The target is an ABM domain-containing protein from Halobacteria.

Target sequence: MIVIHSEVPISDESKPEASKILKDMALKSREEPGVIDYRVTFDIETPVTARIIEQYDDWDAVKSHESSSHLESFQQAIEPHMSAEPTLYQYEVTEKIEAEGP

Starting binder sequence: GELGSMNIVAPADKSKLPKDYSELEKIVKERLKELLKEKGFNPEYEVDVKVLEVKEKYVRIRVTFDERLRQQSKLFPFILNRLASQAMPQ

Here is the predicted structure of the unmutated complex.
């Protein structure tokens, strides 16, 4: 399993429009084979930073996502709304465990 | 000029890659330059590729580039990751 975490700084005045673009990207990405989940949140402490959490079955699924037309469209649409460069973290995960509460 | 670098994990099938790192570096460098040009990046700004590691389903590379490329887009880290993945032999 592969997890990707992106930090995407959004300009304050662009947050409503950027939210629409990010939501559309998340909806389309979740339709892809091999995408386990794709979620976008805003950071509570830096509320103009969008955080994208992506979960993939394997590197083949990552490759398919990186070749998609909706990723291309997203990158073109989001760029005017960004205030700084994004940061990207990638994790090779051996096991995902959904823990039970007490 | 000032040089930047990024370490990138690019998905790839090891069975479809040349075994020689220098041959892979040459292929990826040339394709990456073409893809950057297609996206409107200045083709005169230098890009170089070093293969760090080849695994069964991915290649780790270091891309060294003229920092003026990074200045052309705030999305440069995302674009470079995506194009590096597309530059791998299929």
């Amino acid at each position: 399993m592969i997890v990707i975490h992106s930090e995407v700084p959004i300009s304050d005045e662009s947050k409503p429009e950027a939210s629409k673009i990010l939501k559309d990207m998340a909806l389309k990405s979740r339709e892809e084979p091999g995408v386990i989940d794709y979620r976008v949140t805003f950071d509570i402490e830096t509320p103009v930073t969008a955080r994208i959490i992506e979960q993939y079955d394997d590197w083949d699924a990552v490759k398919s996502h990186e070749s998609s037309s909706h990723l291309e469209s997203f990158q073109q649409a989001i760029e005017p709304h960004m205030s700084a460069e994004p940061t990207l973290y990638q994790y090779e995960v051996t096991e995902k465990i959904e823990a039970e509460g007490p | 000029g000032e040089l930047g670098s990024m370490n990138i994990v690019a998905p790839a099938d090891k069975s479809k890659l040349p075994k020689d790192y220098s041959e892979l570096e040459k292929i990826v460098k040339e394709r990456l330059k073409e893809l950057l040009k297609e996206k409107g990046f200045n083709p005169e700004y230098e890009v170089d590729v070093k293969v760090l590691e080849v695994k069964e389903k991915y290649v780790r590379i270091r891309v060294t580039f003229d920092e003026r490329l990074r200045q052309q887009s705030k999305l440069f880290p995302f674009i470079l990751n995506r194009l590096a993945s597309q530059a791998m032999p299929q």

All structures and binding effects described here are computed predictions, and none should be taken as an experimental finding.

The first trial is Arg70Glu, in the binder's second helix, where the arginine rests against the target's Glu85 and forms a salt bridge with it. After this change, the binder is predicted to bind more loosely, so Arg70 stays. The glutamate still lies against Glu85, and the binder's Leu75 loses touch with the target's Ile78. Trading an attraction for two neighboring negative charges is the probable cause.

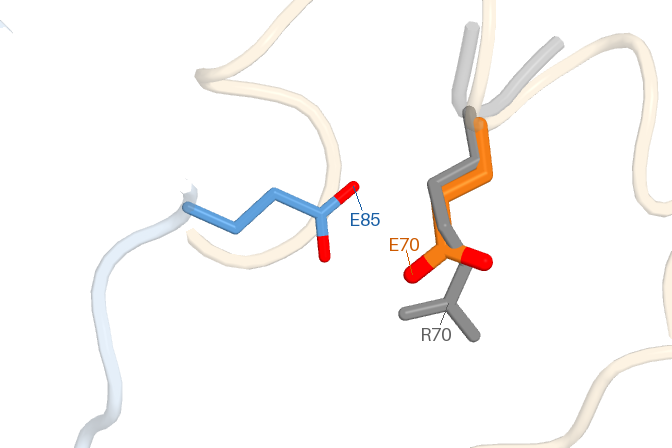
Arg70Glu beside the target's Glu85, with the old side chain in gray, the new one in orange and the target's residues in blue. Throughout, dashed lines are the polar contacts of just the one model drawn; the text counts only contacts that most of the models share.

Next is Gln86Asn, in the binder's third helix, where the glutamine only grazes the target's Glu66 and Ser67. With this change, the binder is predicted to outperform the working design, and Asn86 is carried forward. The asparagine settles against Ser67. It offers the same amide on a chain one carbon shorter, which may suit the distance to the target's helix better.

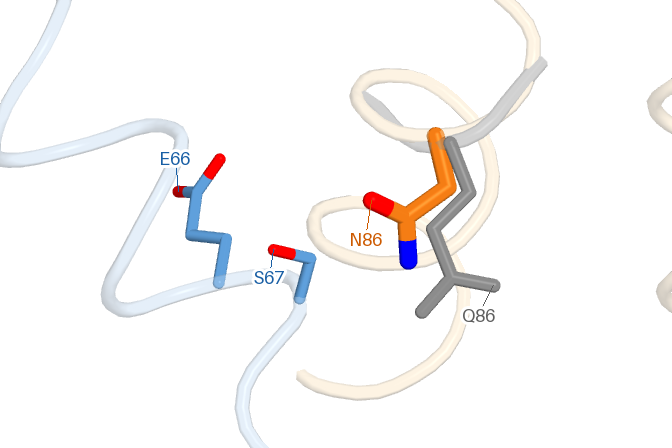
Gln86Asn with the target's Glu66 and Ser67.

Lys57Tyr alters a binder loop residue that lies against the target's Trp59 and makes a salt bridge with its Asp60. In this variant, the modelled binding is far weaker than in the working design, and the lysine is kept. Tyrosine preserves the contact with Trp59 but loses the salt bridge, and a new backbone hydrogen bond between the binder's Lys74 and the target's Glu79 does not compensate. Lysine probably fits because it does two jobs, covering the ring with its carbon chain and meeting the acid with its charged tip.

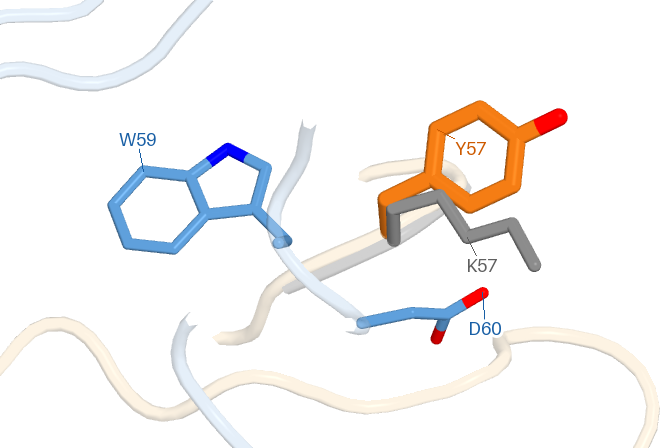
Lys57Tyr with the target's Trp59 and Asp60.

Val9Ser falls in the binder's first strand, where the valine also sits against the target's Trp59. According to the prediction, this variant binds worse than the working design, so Val9 remains. Serine still touches the tryptophan, and the binder's Tyr58 gains contact and a hydrogen bond with the target's Glu92. Even so, a small hydroxyl side chain is likely a poorer cover for an aromatic ring than valine's branched hydrocarbon.

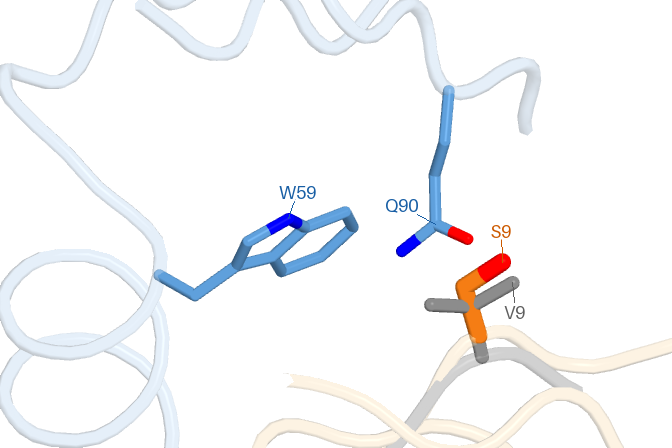
Val9Ser with the target's Trp59 and Gln90.

Asn81Thr, in the binder's third helix, replaces a residue that hydrogen-bonds to the target's Glu66. The variant's predicted affinity stays level with that of the working design, which keeps Asn81. Threonine only brushes Glu66, while the binder's Ser85 comes to rest against it. Either the lost hydrogen bond is worth little, as is common where water can take its place, or the new contact offsets it.

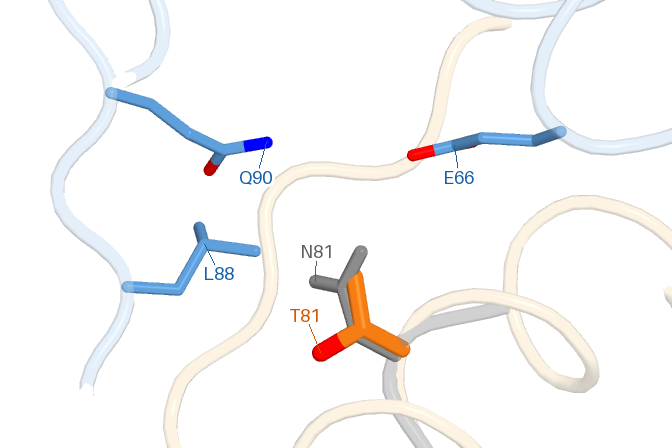
Asn81Thr with the target's Glu66, Leu88 and Gln90.

Pro11Met changes a proline in the binder's first strand that nestles against the target's Trp59, Val62 and Lys63. After this change, the binder is expected to bind far more loosely, and the proline is retained. The variant yields no reliable bound arrangement, so there are no new contacts to interpret. Proline is compact and restrains the backbone, and a long, flexible methionine may spoil either the fit or the local shape.

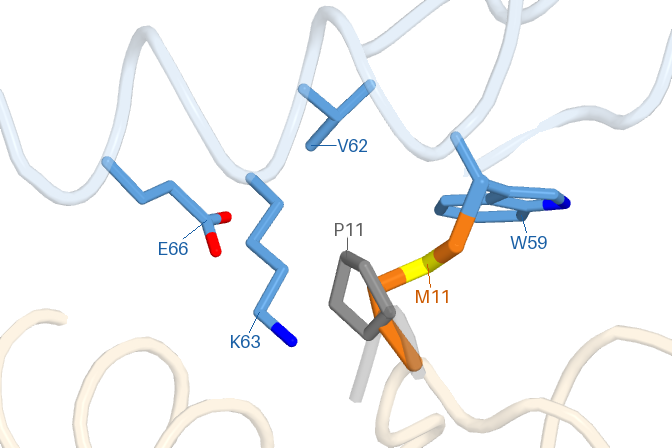
Pro11Met with the target's Trp59, Val62, Lys63 and Glu66.

Lys74Leu lies in the loop before the binder's third helix, where the lysine hydrogen-bonds to the backbone of the target's Met82. With this change, the binder is expected to outperform the working design by a wide margin, and Leu74 is adopted. Leucine gives up the hydrogen bond and lies against the target's Met82 and Ala84, while the binder's Ser85 gains contact with the target's Glu66. Methionine and alanine present a nonpolar surface, and covering it is plausibly worth more than a hydrogen bond from a flexible, charged side chain.

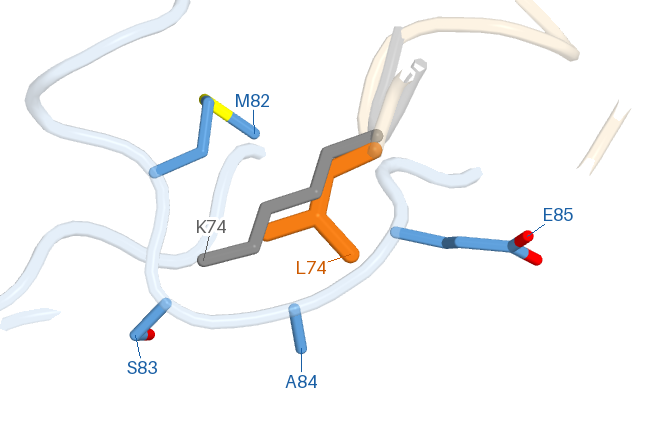
Lys74Leu with the target's Met82, Ser83, Ala84 and Glu85.

Asn86Phe returns to the binder's third helix, where the asparagine now touches the target's Ser67 and hydrogen-bonds to the backbone of its Glu66. In this variant, binding is computed to be weaker than in the working design, so Asn86 stays. Phenylalanine contacts both residues but cannot make the hydrogen bond. Nearby contacts also shift: the binder's Arg82, for example, leaves the target's Gln75 and gains a salt bridge with its Glu72. Since asparagine is favored over both glutamine and phenylalanine, the site seems to prefer a short polar side chain.

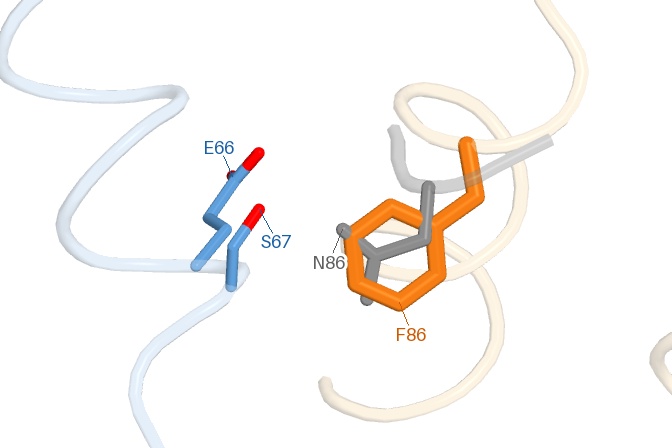
Asn86Phe with the target's Glu66 and Ser67.

Leu74Val shortens the binder loop residue that covers the target's Met82 and Ala84. According to the prediction, this variant binds no differently from the working design, and leucine is kept. Valine holds on to both partners and also touches the target's Glu85. A smaller hydrocarbon apparently covers this patch well enough.

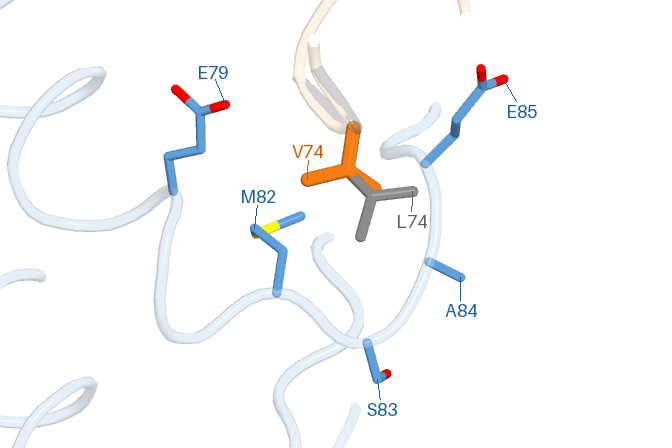
Leu74Val with the target's Glu79, Met82, Ser83, Ala84 and Glu85.

Lys39Gln is in the binder's first helix, where the lysine forms a salt bridge with the target's Glu72. The variant's computed affinity rises above that of the working design, and Gln39 is carried forward. Glutamine hydrogen-bonds to the same glutamate, and the binder's Phe78 gains contact with the target's Thr87. These contacts do not clearly explain the gain. One possibility is that a neutral amide costs less to draw out of water than a charged amine, so a salt bridge need not be the better option.

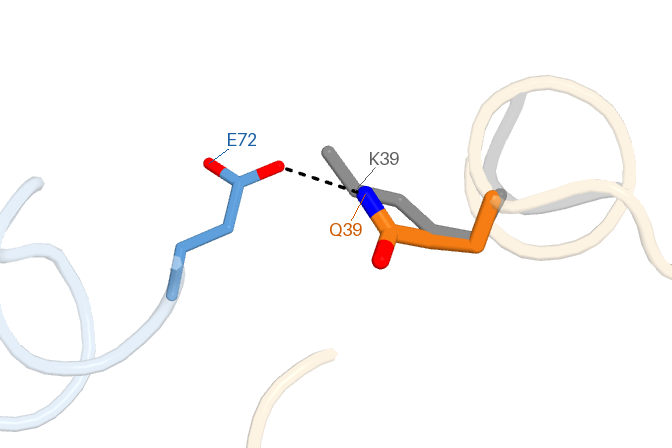
Lys39Gln with the target's Glu72.

Ser73His replaces a binder loop residue that hydrogen-bonds to the target's Glu79. After this change, the binder is predicted to bind much more loosely, so Ser73 remains. Histidine leans against Glu79 without making the hydrogen bond. Serine's small hydroxyl probably reaches the carboxylate at a distance and angle that the bulkier ring cannot reproduce.

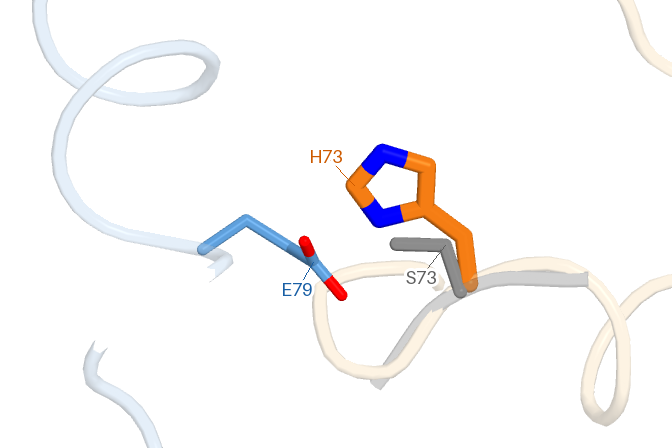
Ser73His with the target's Glu79.

Ser85Lys, in the binder's third helix, changes a serine that both touches and hydrogen-bonds to the target's Glu66. If this change goes ahead, the working design is predicted to be by far the better binder, so the change is set aside. Yet lysine makes a salt bridge with Glu66 and a hydrogen bond to the target's Gln90. Elsewhere, the binder's Asn81 loses its hydrogen bond to Glu66, and the target's Pro86 exchanges contact with the binder's Leu75 for contact with its Pro77. The size of the drop is not evident from these contacts, though the long side chain may crowd a closely fitted spot.

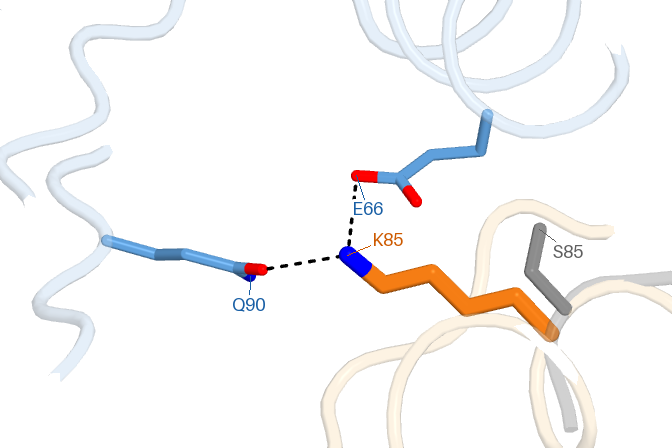
Ser85Lys with the target's Glu66 and Gln90.

Leu74Ile places an isomer of leucine at the binder position facing the target's Met82 and Ala84. In this variant, the modelled binding is about as strong as in the working design, which keeps Leu74. Isoleucine touches the whole target stretch from Met82 to Glu85, with no clear benefit. The similar results for leucine, valine and isoleucine suggest that nonpolar character matters more here than exact shape.

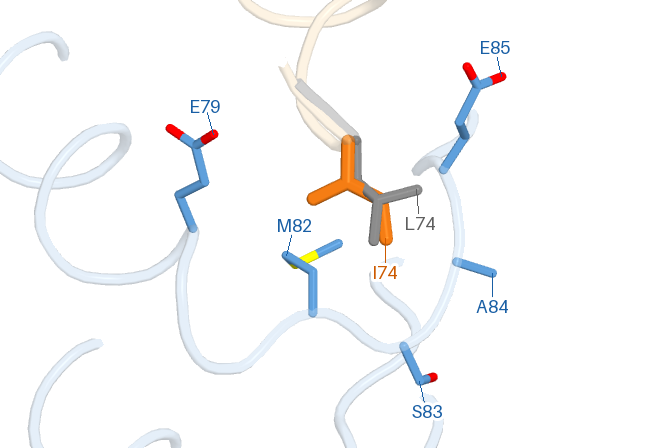
Leu74Ile with the target's Glu79, Met82, Ser83, Ala84 and Glu85.

Gln72Asn shortens a residue in the binder's second helix that makes only glancing contact with the target's Glu79. According to the prediction, this variant binds worse than the working design, and Gln72 stays. Asparagine has no lasting contact with the target. The binder's Leu74 gains the target's Ser83, but its Arg70 no longer rests against the target's Glu85, and its Leu75 lets go of the target's Ile78 and Pro86. The effect may therefore be indirect: asparagine is less suited to a helix than glutamine and could unsettle the adjoining loop.

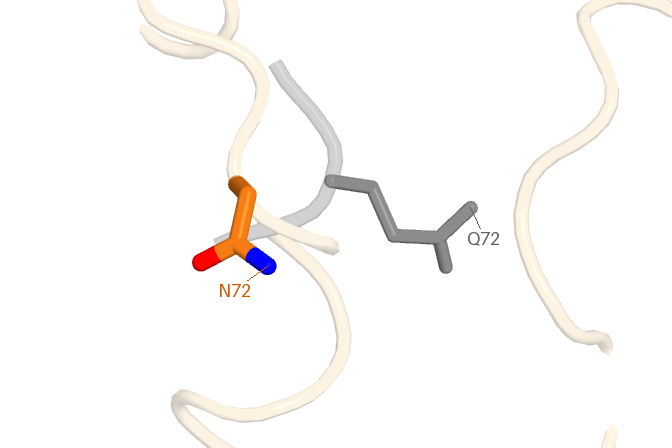
Gln72Asn, with no target residue near enough to be drawn.

Ser85Thr adds a methyl group to the binder serine that touches and hydrogen-bonds to the target's Glu66. The variant's affinity is expected to stay level with that of the working design, so serine is retained. Threonine still lies against Glu66, although neither it nor the binder's Asn81 now hydrogen-bonds there. Set beside the lysine result, this suggests that small size counts for more at position 85 than those hydrogen bonds do.

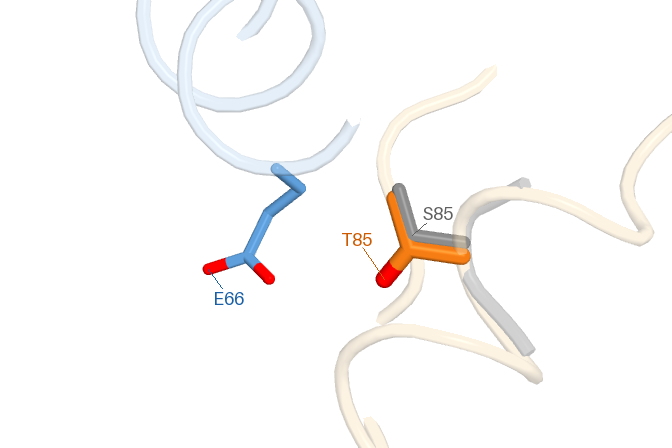
Ser85Thr with the target's Glu66.

Phe78Arg, in the binder's third helix, replaces a ring that lies across the target's Ser6, Val8, Pro86, Thr87 and Leu88. After this change, the binder is predicted to bind about as before, and Phe78 is kept. Of those partners arginine retains only Leu88, but it forms a salt bridge with the target's Glu66, which loses its hydrogen bonds to the binder's Asn81 and Ser85. The binder's Leu75 also parts from the target's Ile78. The new charge pair may offset these losses, though the contacts alone cannot establish that.

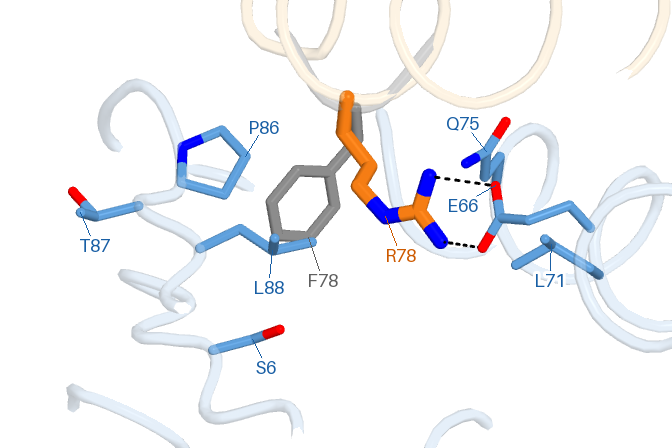
Phe78Arg with the target's Ser6, Glu66, Leu71, Gln75, Pro86, Thr87 and Leu88.

The best design overall carries Lys39Gln + Lys74Leu + Gln86Asn. It is predicted to bind far better than the starting binder, with a confidently modelled interface, and Lys74Leu is the largest single step.

Final binder sequence: GELGSMNIVAPADKSKLPKDYSELEKIVKERLKELLKEQGFNPEYEVDVKVLEVKEKYVRIRVTFDERLRQQSLLFPFILNRLASNAMPQ

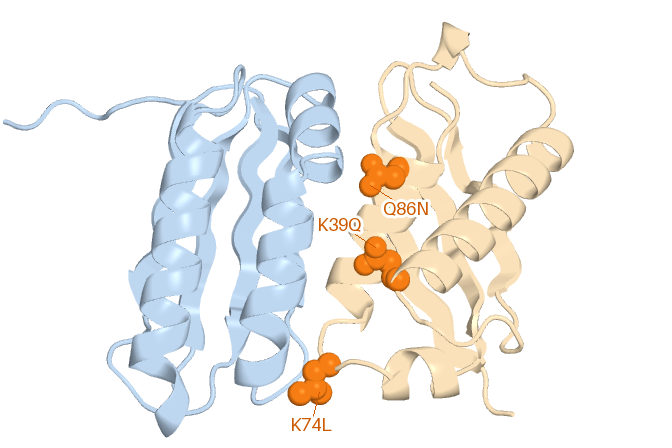
The whole final complex, with the target in pale blue, the binder in pale orange and the side chains that differ from the start as orange spheres.

The predictions favor a binder that covers the target's nonpolar patches closely. Around the target's Trp59, that means valine at binder position 9, proline at 11, and a lysine at 57 that also pairs with the target's Asp60. Over the target's Met82 and Ala84, position 74 needs an aliphatic side chain, whether leucine, valine or isoleucine. The binder's Tyr58, Leu75 and Arg82 also contribute contacts, but no trial tests them. Position 78 accepts either phenylalanine on the target's strands or arginine reaching to its Glu66.

The target's glutamates each call for a particular partner. The predictions favor arginine at binder position 70 for Glu85, serine at 73 for Glu79, and glutamine at 39 for Glu72. Near the target's Glu66 and Ser67, they favor short polar residues: asparagine or threonine at binder position 81, serine or threonine at 85, and asparagine at 86. Glutamine at 72 is worth keeping despite its light contact.

The predictions argue against an acid facing the target's Glu85, serine at binder position 9, tyrosine in place of the charged lysine at 57, and bulkier side chains at 11, 73, 85 or 86. They also caution against adding positive charge simply because the target is acidic, since lysine is the less favored choice at binder positions 39, 74 and 85.